# Swapping residues in an antibody against CutA

The target is CutA, a divalent-cation tolerance protein from the Bacteroidota/Chlorobiota group. The site spans helices, neighbouring strands and a loop rich in glutamate, and the binder is an antibody Fv.

Target sequence: MEKNQDLQIVFVTTNHYENASMMARNIISEQLAACCSVVPNVTSFYNWEEKLIENNEYMMIIKTTAEKLNDLENRIQQLHEYEIPEIIAIPASSVSLSYLNWMNRVLPSNDNNL

Starting design: VH: EVQLVESGGGLIQPGGSLRLSCAASGLPPRDRRRSWVRQAPGKGLEWVSVIISDRRTYYADSVKGRFTISRDNSKNTLYLQMNSLRAEDTAVYYCARLPGVYDSWGQGTLVTVSS VL: DIQMTQSPSSLSASVGDRVTITCQASQDILFPFNWYQQKPGKAPKLLIYDISNLKTGVPSRFSGSGSGTDFTFTISSLQPEDIATYYCQQKPYFPFTFGQGTRLEIK

The two are predicted to dock like this:
Amino acid sequence: MEKNQDLQIVFVTTNHYENASMMARNIISEQLAACCSVVPNVTSFYNWEEKLIENNEYMMIIKTTAEKLNDLENRIQQLHEYEIPEIIAIPASSVSLSYLNWMNRVLPSNDNNL
Amino acid sequence: EVQLVESGGGLIQPGGSLRLSCAASGLPPRDRRRSWVRQAPGKGLEWVSVIISDRRTYYADSVKGRFTISRDNSKNTLYLQMNSLRAEDTAVYYCARLPGVYDSWGQGTLVTVSS
Amino acid sequence: DIQMTQSPSSLSASVGDRVTITCQASQDILFPFNWYQQKPGKAPKLLIYDISNLKTGVPSRFSGSGSGTDFTFTISSLQPEDIATYYCQQKPYFPFTFGQGTRLEIK
């Protein structure tokens, strides 16, 4: 396991699989993320306008780099159906070397030497 | 069911101002992004503006600086403030919920800009 | 802005005919790319989303295909109720842009 400060895991929720799929296809094709997994059947509880809401949602688990985070967020904001989408990034503390090498190949940066 | 009803259309002289309203019902929680789309008589559809959030609005180049999209969430109402109106702004204006793969459209309100 | 060019601008066909409408984008398009039907005095109705997916309740005679800059909408067997104007639309990039429309009539 390699220690890593650049790998980011980004969580995004949405109301339909088709919206998650559409966003995933765009962010992968635009090289804003290396991988996006979609988890169905997520039950979300939150207060909205002083009412407790219980919604069935889809969770996107996006793997990207810190360099891409701002552009990724801006793109999700443009594509998303929610007024206030849940977009939360956490850093990965470690990553397997082979996966890191693959990510660096598919997500070019200003420094493409690996 | 989402229902969208536009109002505020009418006849106005060039250079005038008009505010369109779109009342919404049946919107899911958090799903409040809405657009204005217009259609000139006998012409195709033209996207005009979208509000993603109060700080994130986008406009077609043809209306930038003249039109302002806004909303009042307590009334579930979308607005389009149209200033410095021109003859080419004559159209039916639709309120639409377009983000994502599913959409909803209002019936439209006619704006006529002529002397 | 991305220009969307539809062909033909109008079309007349007989019931049962196969109808094809094309849409060309000024640059490569990602998702969504949609097709709409509009009947006179009515708002547009979404038929096909993300190039080839039929919206629930849309008859199977409608189909879409394409990639990059070239997209196709097909009615496999034209029905009388298909009289309308059809529009393509790109949504990945602001401003969202529509094709100019194709008016379809029955002979």
């Amino acid at each position: 396991m390699e220690k890593n400060q650049d790998l980011q895991i980004v969580f995004v929720t949405t109301n339909h699989y088709e919206n998650a799929s559409m966003m995933a296809r765009n962010i992968i094709s635009e090289q804003l993320a290396a991988c996006c997994s979609v988890v169905p059947n997520v039950t979300s509880f939150y207060n909205w306008e002083e009412k407790l809401i219980e919604n069935n949602e889809y969770m996107m688990i996006i793997k990207t780099t810190a360099e891409k985070l701002n552009d990724l967020e801006n793109r999700i904001q443009q594509l998303h159906e929610y007024e206030i989408p849940e977009i939360i990034a956490i850093p990965a503390s470690s990553v397997s070397l082979s996966y890191l090498n693959w990510m660096n190949r598919v997500l070019p940066s200003n420094d493409n030497n690996l | 069911e989402v229902q969208l009803v536009e109002s505020g259309g009418g006849l106005i002289q060039p250079g005038g101002s008009l505010r369109l309203s779109c009342a919404a019902s049946g919107l899911p929680p958090r799903d409040r992004r809405r657009s204005w789309v217009r259609q000139a008589p006998g012409k195709g559809l033209e996207w005009v503006s979208v509000i993603i959030s109060d700080r994130r609005t986008y406009y077609a180049d043809s209306v930038k600086g003249r039109f302002t999209i806004s909303r009042d969430n307590s009334k579930n109402t979308l607005y389009l403030q149209m200033n410095s109106l021109r003859a080419e702004d004559t159209a039916v204006y639709y309120c639409a919920r377009l983000p994502g793969v599913y959409d909803s459209w209002g019936q439209g309100t006619l704006v006529t800009v002529s002397s | 802005d991305i220009q969307m060019t539809q062909s033909p601008s109008s079309l007349s066909a007989s019931v049962g005919d196969r109808v094809t409408i094309t849409c060309q984008a000024s640059q490569d398009i990602l998702f969504p790319f949609n097709w709409y039907q509009q009947k006179p005095g009515k708002a547009p109705k979404l038929l096909i989303y993300d190039i080839s997916n039929l919206k629930t309740g849309v008859p199977s005679r409608f189909s879409g295909s394409g990639s990059g800059t070239d997209f196709t909408f097909t009615i496999s067997s034209l029905q009388p109720e298909d009289i309308a104007t059809y529009y393509c639309q790109q949504k990945p990039y602001f401003p969202f842009t529509f094709g100019q429309g194709t008016r379809l009539e029955i002979k």

Numbering runs sequentially along each chain, without an antibody numbering scheme. All structures and effects on binding described here are computed predictions, with no laboratory measurement behind them.

## Heavy-chain P99M and light-chain F31Y

The first candidate, heavy-chain P99M with light-chain F31Y, is predicted to enhance affinity over the starting design. Heavy-chain P99 has no consistent contact, whereas methionine just reaches target Q78 through E81. Light-chain Y31 does what phenylalanine did, resting on target R25 and hydrogen bonding through its backbone to target N26. The added reach may help, but neither swap is tested alone. Both carry forward into the running best.

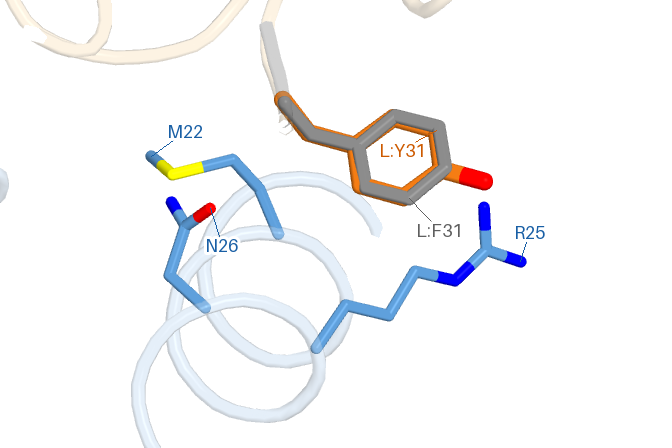
Light-chain F31Y is shown with the old side chain gray, the new one orange, and target M22, R25 and N26 blue. Dashes in these pictures mark polar contacts in a single prediction; the text follows the consensus of the predictions, so the two can differ.

## Heavy-chain R33N and G100S

This candidate makes the heavy-chain swaps R33N and G100S, and the predicted verdict is roughly neutral for binding. The arginine hydrogen bonds to the backbone of target Q77, H80 and Y82, and asparagine does likewise with target H80, E81 and Y82. Serine, like the glycine before it, only grazes the target. A neutral donor may therefore serve this stretch of backbone too. The running best is unchanged.

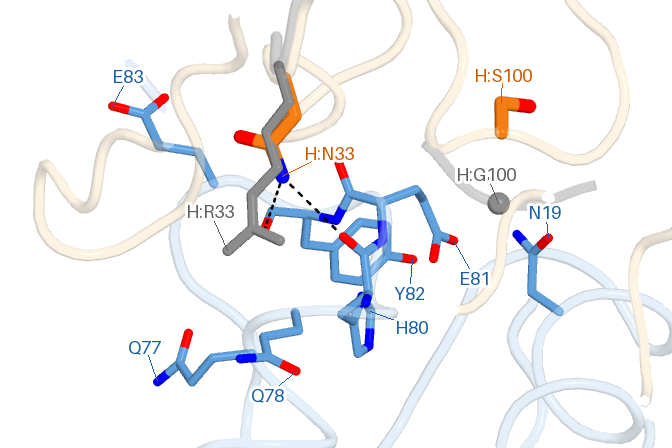
Heavy-chain R33N and G100S appear with target N19, Q77, H80, E81 and Y82.

## Heavy-chain R33K and M99R

If heavy-chain R33K and M99R are introduced, binding is expected to suffer. The new arginine forms a salt bridge with target E81, but lysine keeps only the backbone hydrogen bond to target H80. Heavy-chain V101 also lets go of target N19 and M22, and heavy-chain Y102 loses its hydrogen bond to target E18. The new charge pair may not repay these disturbances, and both swaps are dropped.

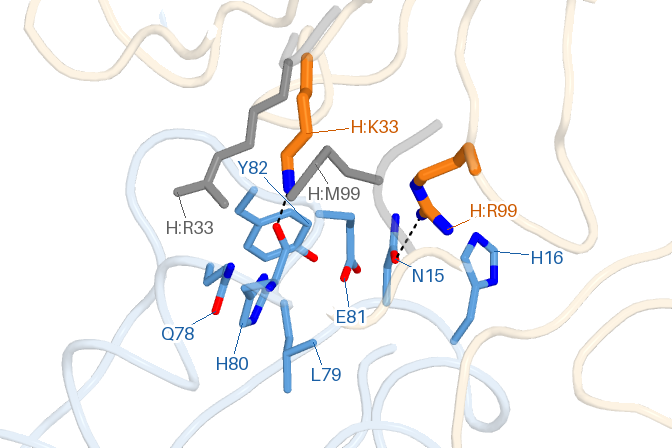
Heavy-chain R33K and M99R are drawn with target N15, H16 and Q78 through Y82.

## Light-chain L30M

For light-chain L30M, predicted binding is lower than for the running best. Leucine lies against target N26 and E30, while methionine meets target S29 instead, and heavy-chain Y102 loses its hydrogen bond to target E18. The longer, more flexible side chain may settle less well on this helix. Leucine stays.

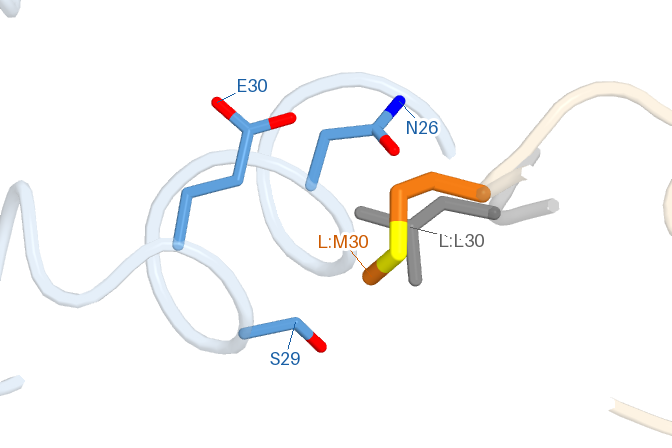
Light-chain L30M sits beside target N26, S29 and E30.

## Light-chain P32F and Y93H

Light-chain P32F with Y93H is modelled as affinity-reducing. In the running best, the proline rests on target M22 and the tyrosine brushes target E30 and R75. This candidate cannot be placed reliably on the target, so there are no new contacts to explain the result. Neither swap is kept.

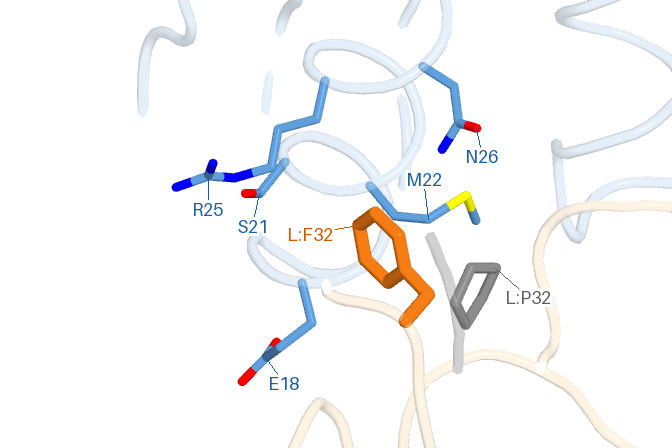
Light-chain P32F is shown with target E18, S21, M22, R25 and N26.

## Heavy-chain D31N and R56Y

Here the swaps are heavy-chain D31N and R56Y, and the computed verdict is destabilizing for binding. Asparagine adds a hydrogen bond to target E81, and tyrosine settles against target Q77, which the arginine only skimmed. Meanwhile, heavy-chain R33 trades the backbone of target Y82 for that of target Q78, and heavy-chain V101 loses target N19 and M22. These mixed changes do not clearly explain the decline. The running best stands.

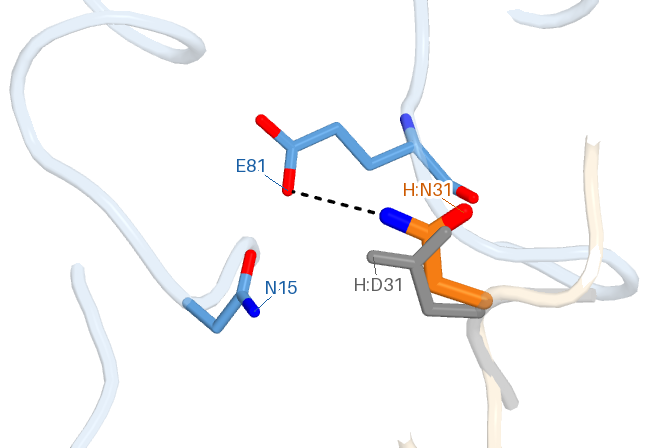
Heavy-chain D31N appears near target N15 and E81.

## Light-chain F94V

If light-chain F94V is introduced, little change in binding is predicted. Phenylalanine in this CDR-L3 position leans on target Q78, and the smaller valine makes no lasting contact. The ring's contact therefore seems to contribute little. The swap is not carried forward.

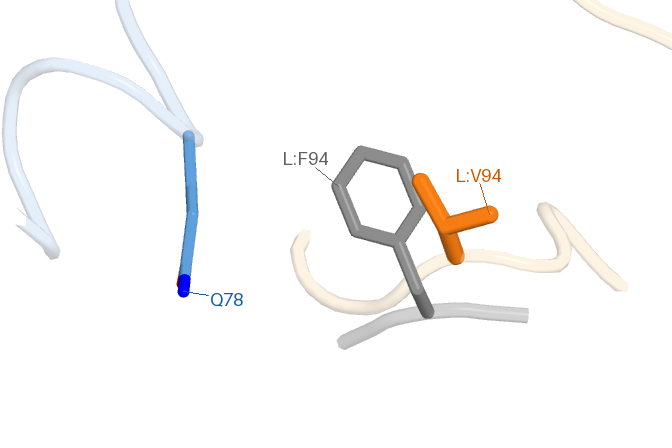
Light-chain F94V is drawn with target Q78.

## Heavy-chain G100E and light-chain L30P

For heavy-chain G100E with light-chain L30P, modelled binding holds about steady. Glutamate reaches much further than glycine, lying against target E18, N19 and M22 and hydrogen bonding to that asparagine, but it brings negative charge close to target E81. Proline gives up leucine's packing and only brushes target N26 and S29. Gains and losses may cancel, and the running best stays.

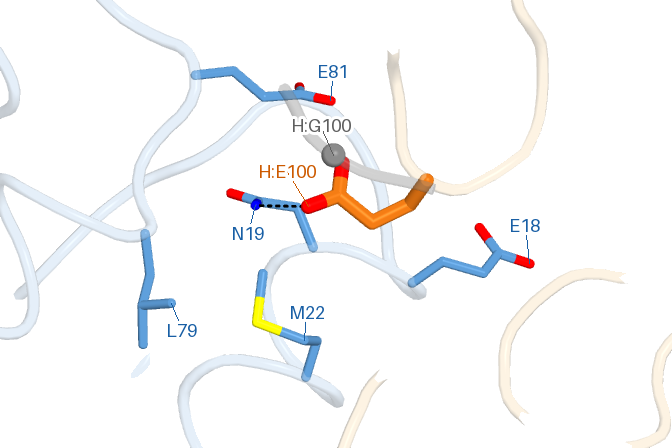
Heavy-chain G100E, with the old binder overlaid on the new pose, is shown among target E18, N19, M22, L79 and E81.

## Heavy-chain D31Y and R33W

The prediction marks heavy-chain D31Y with R33W as affinity-reducing. Tyrosine spreads across target N15, E81 and Y82, more than aspartate covered. Tryptophan, however, loses all of arginine's hydrogen bonds and merely grazes target E81. A bulky ring is plausibly a poor substitute for a flexible donor facing exposed backbone, though the pair does not isolate that effect. Both swaps are set aside.

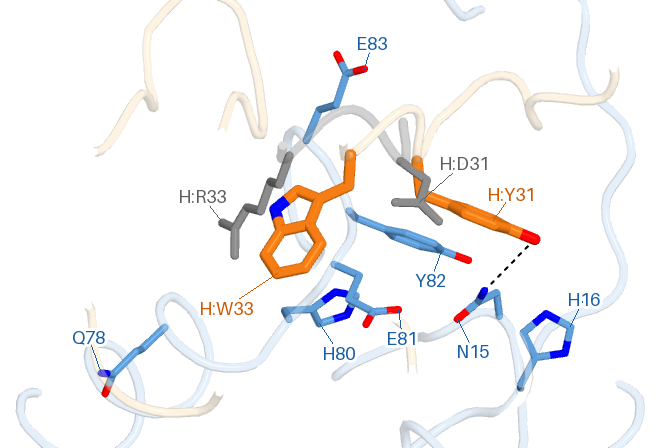
Heavy-chain D31Y and R33W appear with target N15 and H80 through E83.

## Light-chain P92S

This candidate carries light-chain P92S alone, and the predicted verdict is strongly stabilizing for binding. This CDR-L3 position already hydrogen bonds to target R75 through its backbone. Serine keeps that bond and adds one from its hydroxyl, which proline cannot offer.

The added bond is a likely contributor, and removing proline's ring may also let the loop adjust. Contacts shift further away as well: heavy-chain P29 and R56 gain hydrogen bonds to target W48 and Q77, respectively, while heavy-chain R33 loses its bond to target Y82. Heavy-chain V101 loses target N19 and M22 here too, so that loss alone does not condemn a candidate. This design becomes the running best.

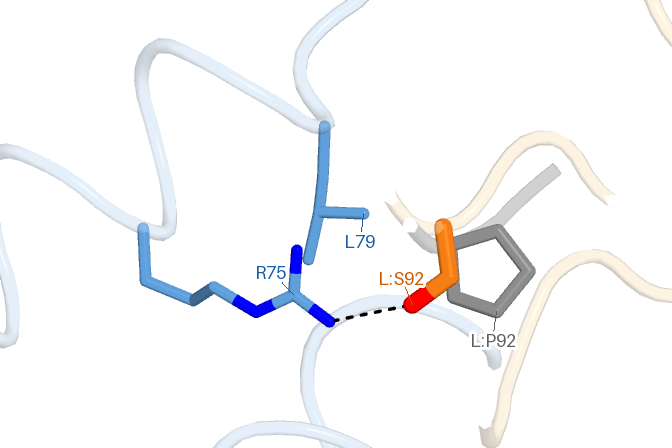
Light-chain P92S sits beside target R75 and L79.

## Heavy-chain D31A and R33K

If heavy-chain D31A and R33K are introduced, binding is expected to improve. Alanine keeps aspartate's contact with target E81 without its negative charge. In the running best, heavy-chain R33 bonds only to the backbone of target H80, whereas lysine reaches the backbone of target Q77, H80 and Y82 and lies against target E81 and Y82. Heavy-chain R97 gains a salt bridge to target E81, and heavy-chain V101 recovers target N19 and M22.

The same lysine fares worse alongside heavy-chain M99R in an earlier background, so context seems to matter. Removing an acid beside target E81 may ease repulsion, but the credit belongs to the pair. Both swaps enter the running best.

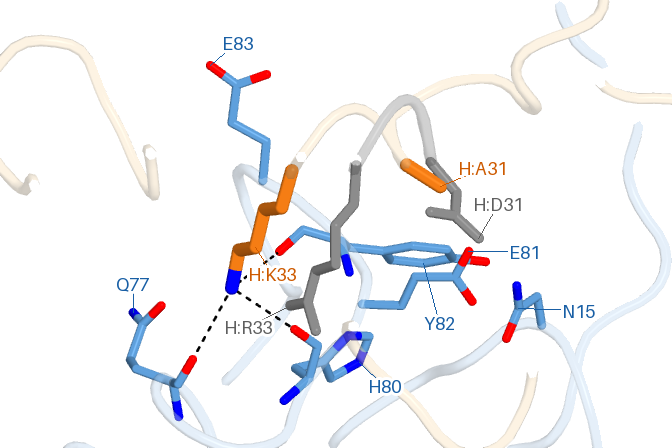
Heavy-chain D31A and R33K are drawn with target Q77, H80, E81 and Y82.

## Light-chain D50N and F94Y

For light-chain D50N with F94Y, computed binding is lower. Asparagine rests on target M22 just as aspartate does, and tyrosine loses only phenylalanine's faint touch on target Q78. The contacts do not account for this result. Neither swap is retained.

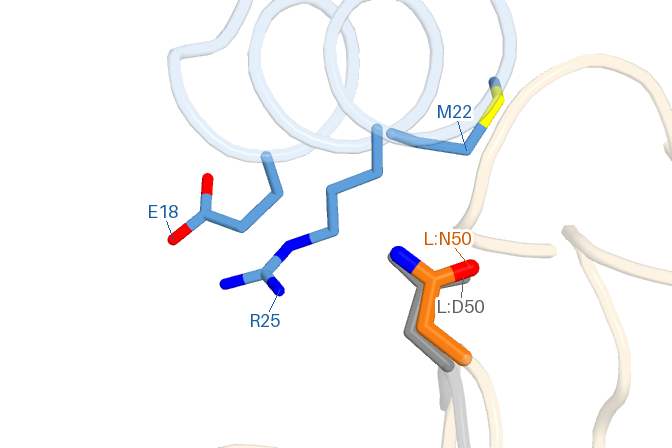
Light-chain D50N appears with target E18, M22 and R25.

## Heavy-chain P28D and Y102S

Heavy-chain P28D with Y102S is predicted to reduce affinity. Aspartate skims target N15 and Y82, where proline has no regular contact. Serine exchanges tyrosine's packing against target E18 for a hydrogen bond to target E81. Heavy-chain P29 leaves target I53, and heavy-chain R30 trades its bond to the backbone of target I84 for bonds to target Y46 and Y82. The proline may help shape CDR-H1, or the lost aromatic packing may matter. The running best keeps both residues.

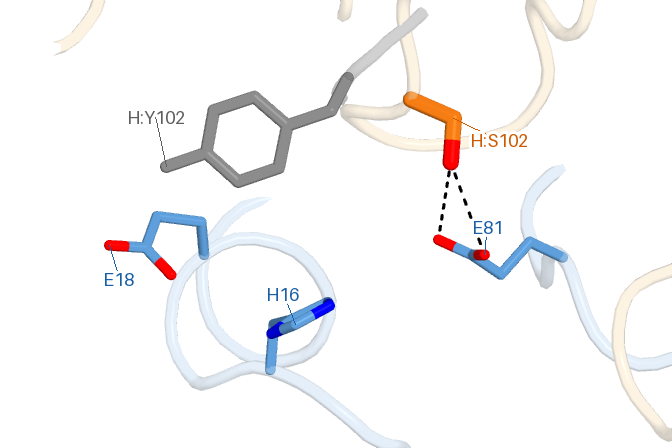
Heavy-chain Y102S is shown near target H16, E18 and E81.

## Light-chain K91Y

The swap here is light-chain K91Y, and the modelled verdict is destabilizing for binding. Lysine has no persistent contact, while tyrosine reaches target M22. Although the heavy chain gains some contacts, its P29 loses target I53, and its A31 and K33 no longer rest on target E81. Fitting the ring may unsettle CDR-H1, or the positive charge may be useful near this acidic site. Lysine stays.

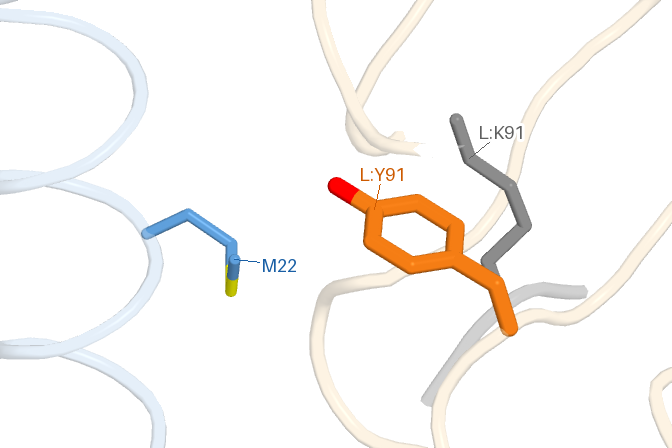
Light-chain K91Y is drawn with target M22.

## Heavy-chain R97M and light-chain Y49K

If heavy-chain R97M and light-chain Y49K are introduced, the prediction is a large impairment of binding. The arginine's salt bridge to target E81 disappears, as does the framework tyrosine's packing against target E18, and neither replacement holds a contact. Heavy-chain Y102 also loses target E18. Giving up both glutamate contacts probably explains the size of the drop, though each swap's share is unknown. The candidate is discarded.

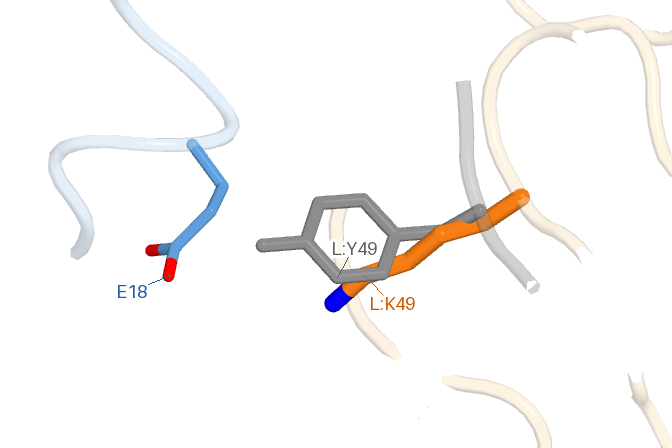
Light-chain Y49K appears with target E18.

## Light-chain I29V

For light-chain I29V, predicted binding is about the same. Neither side chain makes sustained contact with the target, so trimming this CDR-L1 residue plausibly leaves the interface alone. The running best is unchanged.

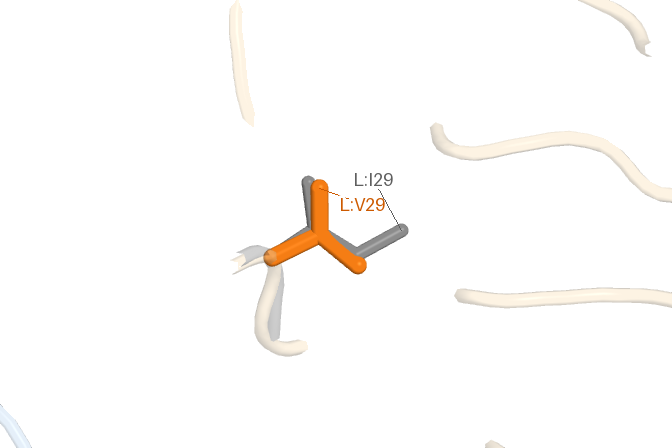
Light-chain I29V is shown with no target residue close enough to draw.

## The resulting design and what CutA wants

The best design overall carries heavy-chain D31A, R33K and P99M with light-chain F31Y and P92S. It is predicted to bind far better than the starting design, and its interface is modelled with confidence.

Final sequence: VH: EVQLVESGGGLIQPGGSLRLSCAASGLPPRARKRSWVRQAPGKGLEWVSVIISDRRTYYADSVKGRFTISRDNSKNTLYLQMNSLRAEDTAVYYCARLMGVYDSWGQGTLVTVSS VL: DIQMTQSPSSLSASVGDRVTITCQASQDILYPFNWYQQKPGKAPKLLIYDISNLKTGVPSRFSGSGSGTDFTFTISSLQPEDIATYYCQQKSYFPFTFGQGTRLEIK

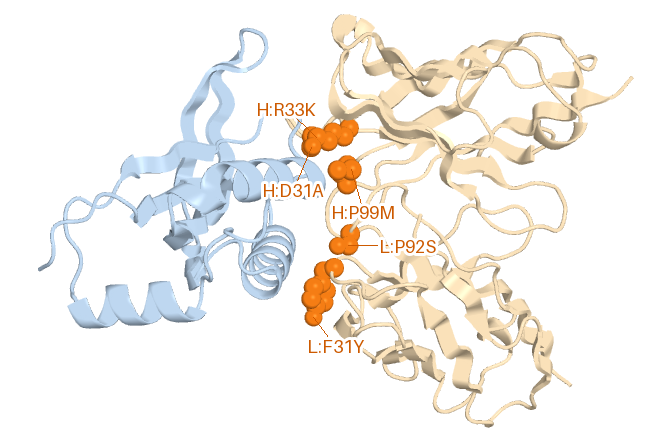
The whole final complex shows the target in pale blue and the binder in pale orange, with side chains that differ from the start as orange spheres.

Around the target's acidic loops, the predictions favor well-placed positive charges and hydrogen bond donors. Heavy-chain R32, R71 and R97 pair with target E49, E83 and E81, respectively, while heavy-chain R30 lies against target Y46, W48 and Y82. Of these arginines, only R97 is ever swapped. Heavy-chain position 33 suits a donor to the target backbone, best as lysine together with a small, uncharged heavy-chain A31. Methionine at heavy-chain 99 adds packing against target E81.

Along the helices, the clearest single preference is a small hydroxyl side chain at light-chain 92, facing target R75. The predictions also favor keeping heavy-chain Y102 and light-chain Y49 as aromatic cover for target E18, compact heavy-chain V101 and light-chain P32 on target M22, and light-chain L30 and Y31 along target R25 to E30.

They disfavor methionine at light-chain 30 and tyrosine at light-chain 91. On the weaker evidence of paired swaps, they also argue against large rings at heavy-chain 33 or light-chain 32, and especially against surrendering the target E81 salt bridge and target E18 packing together.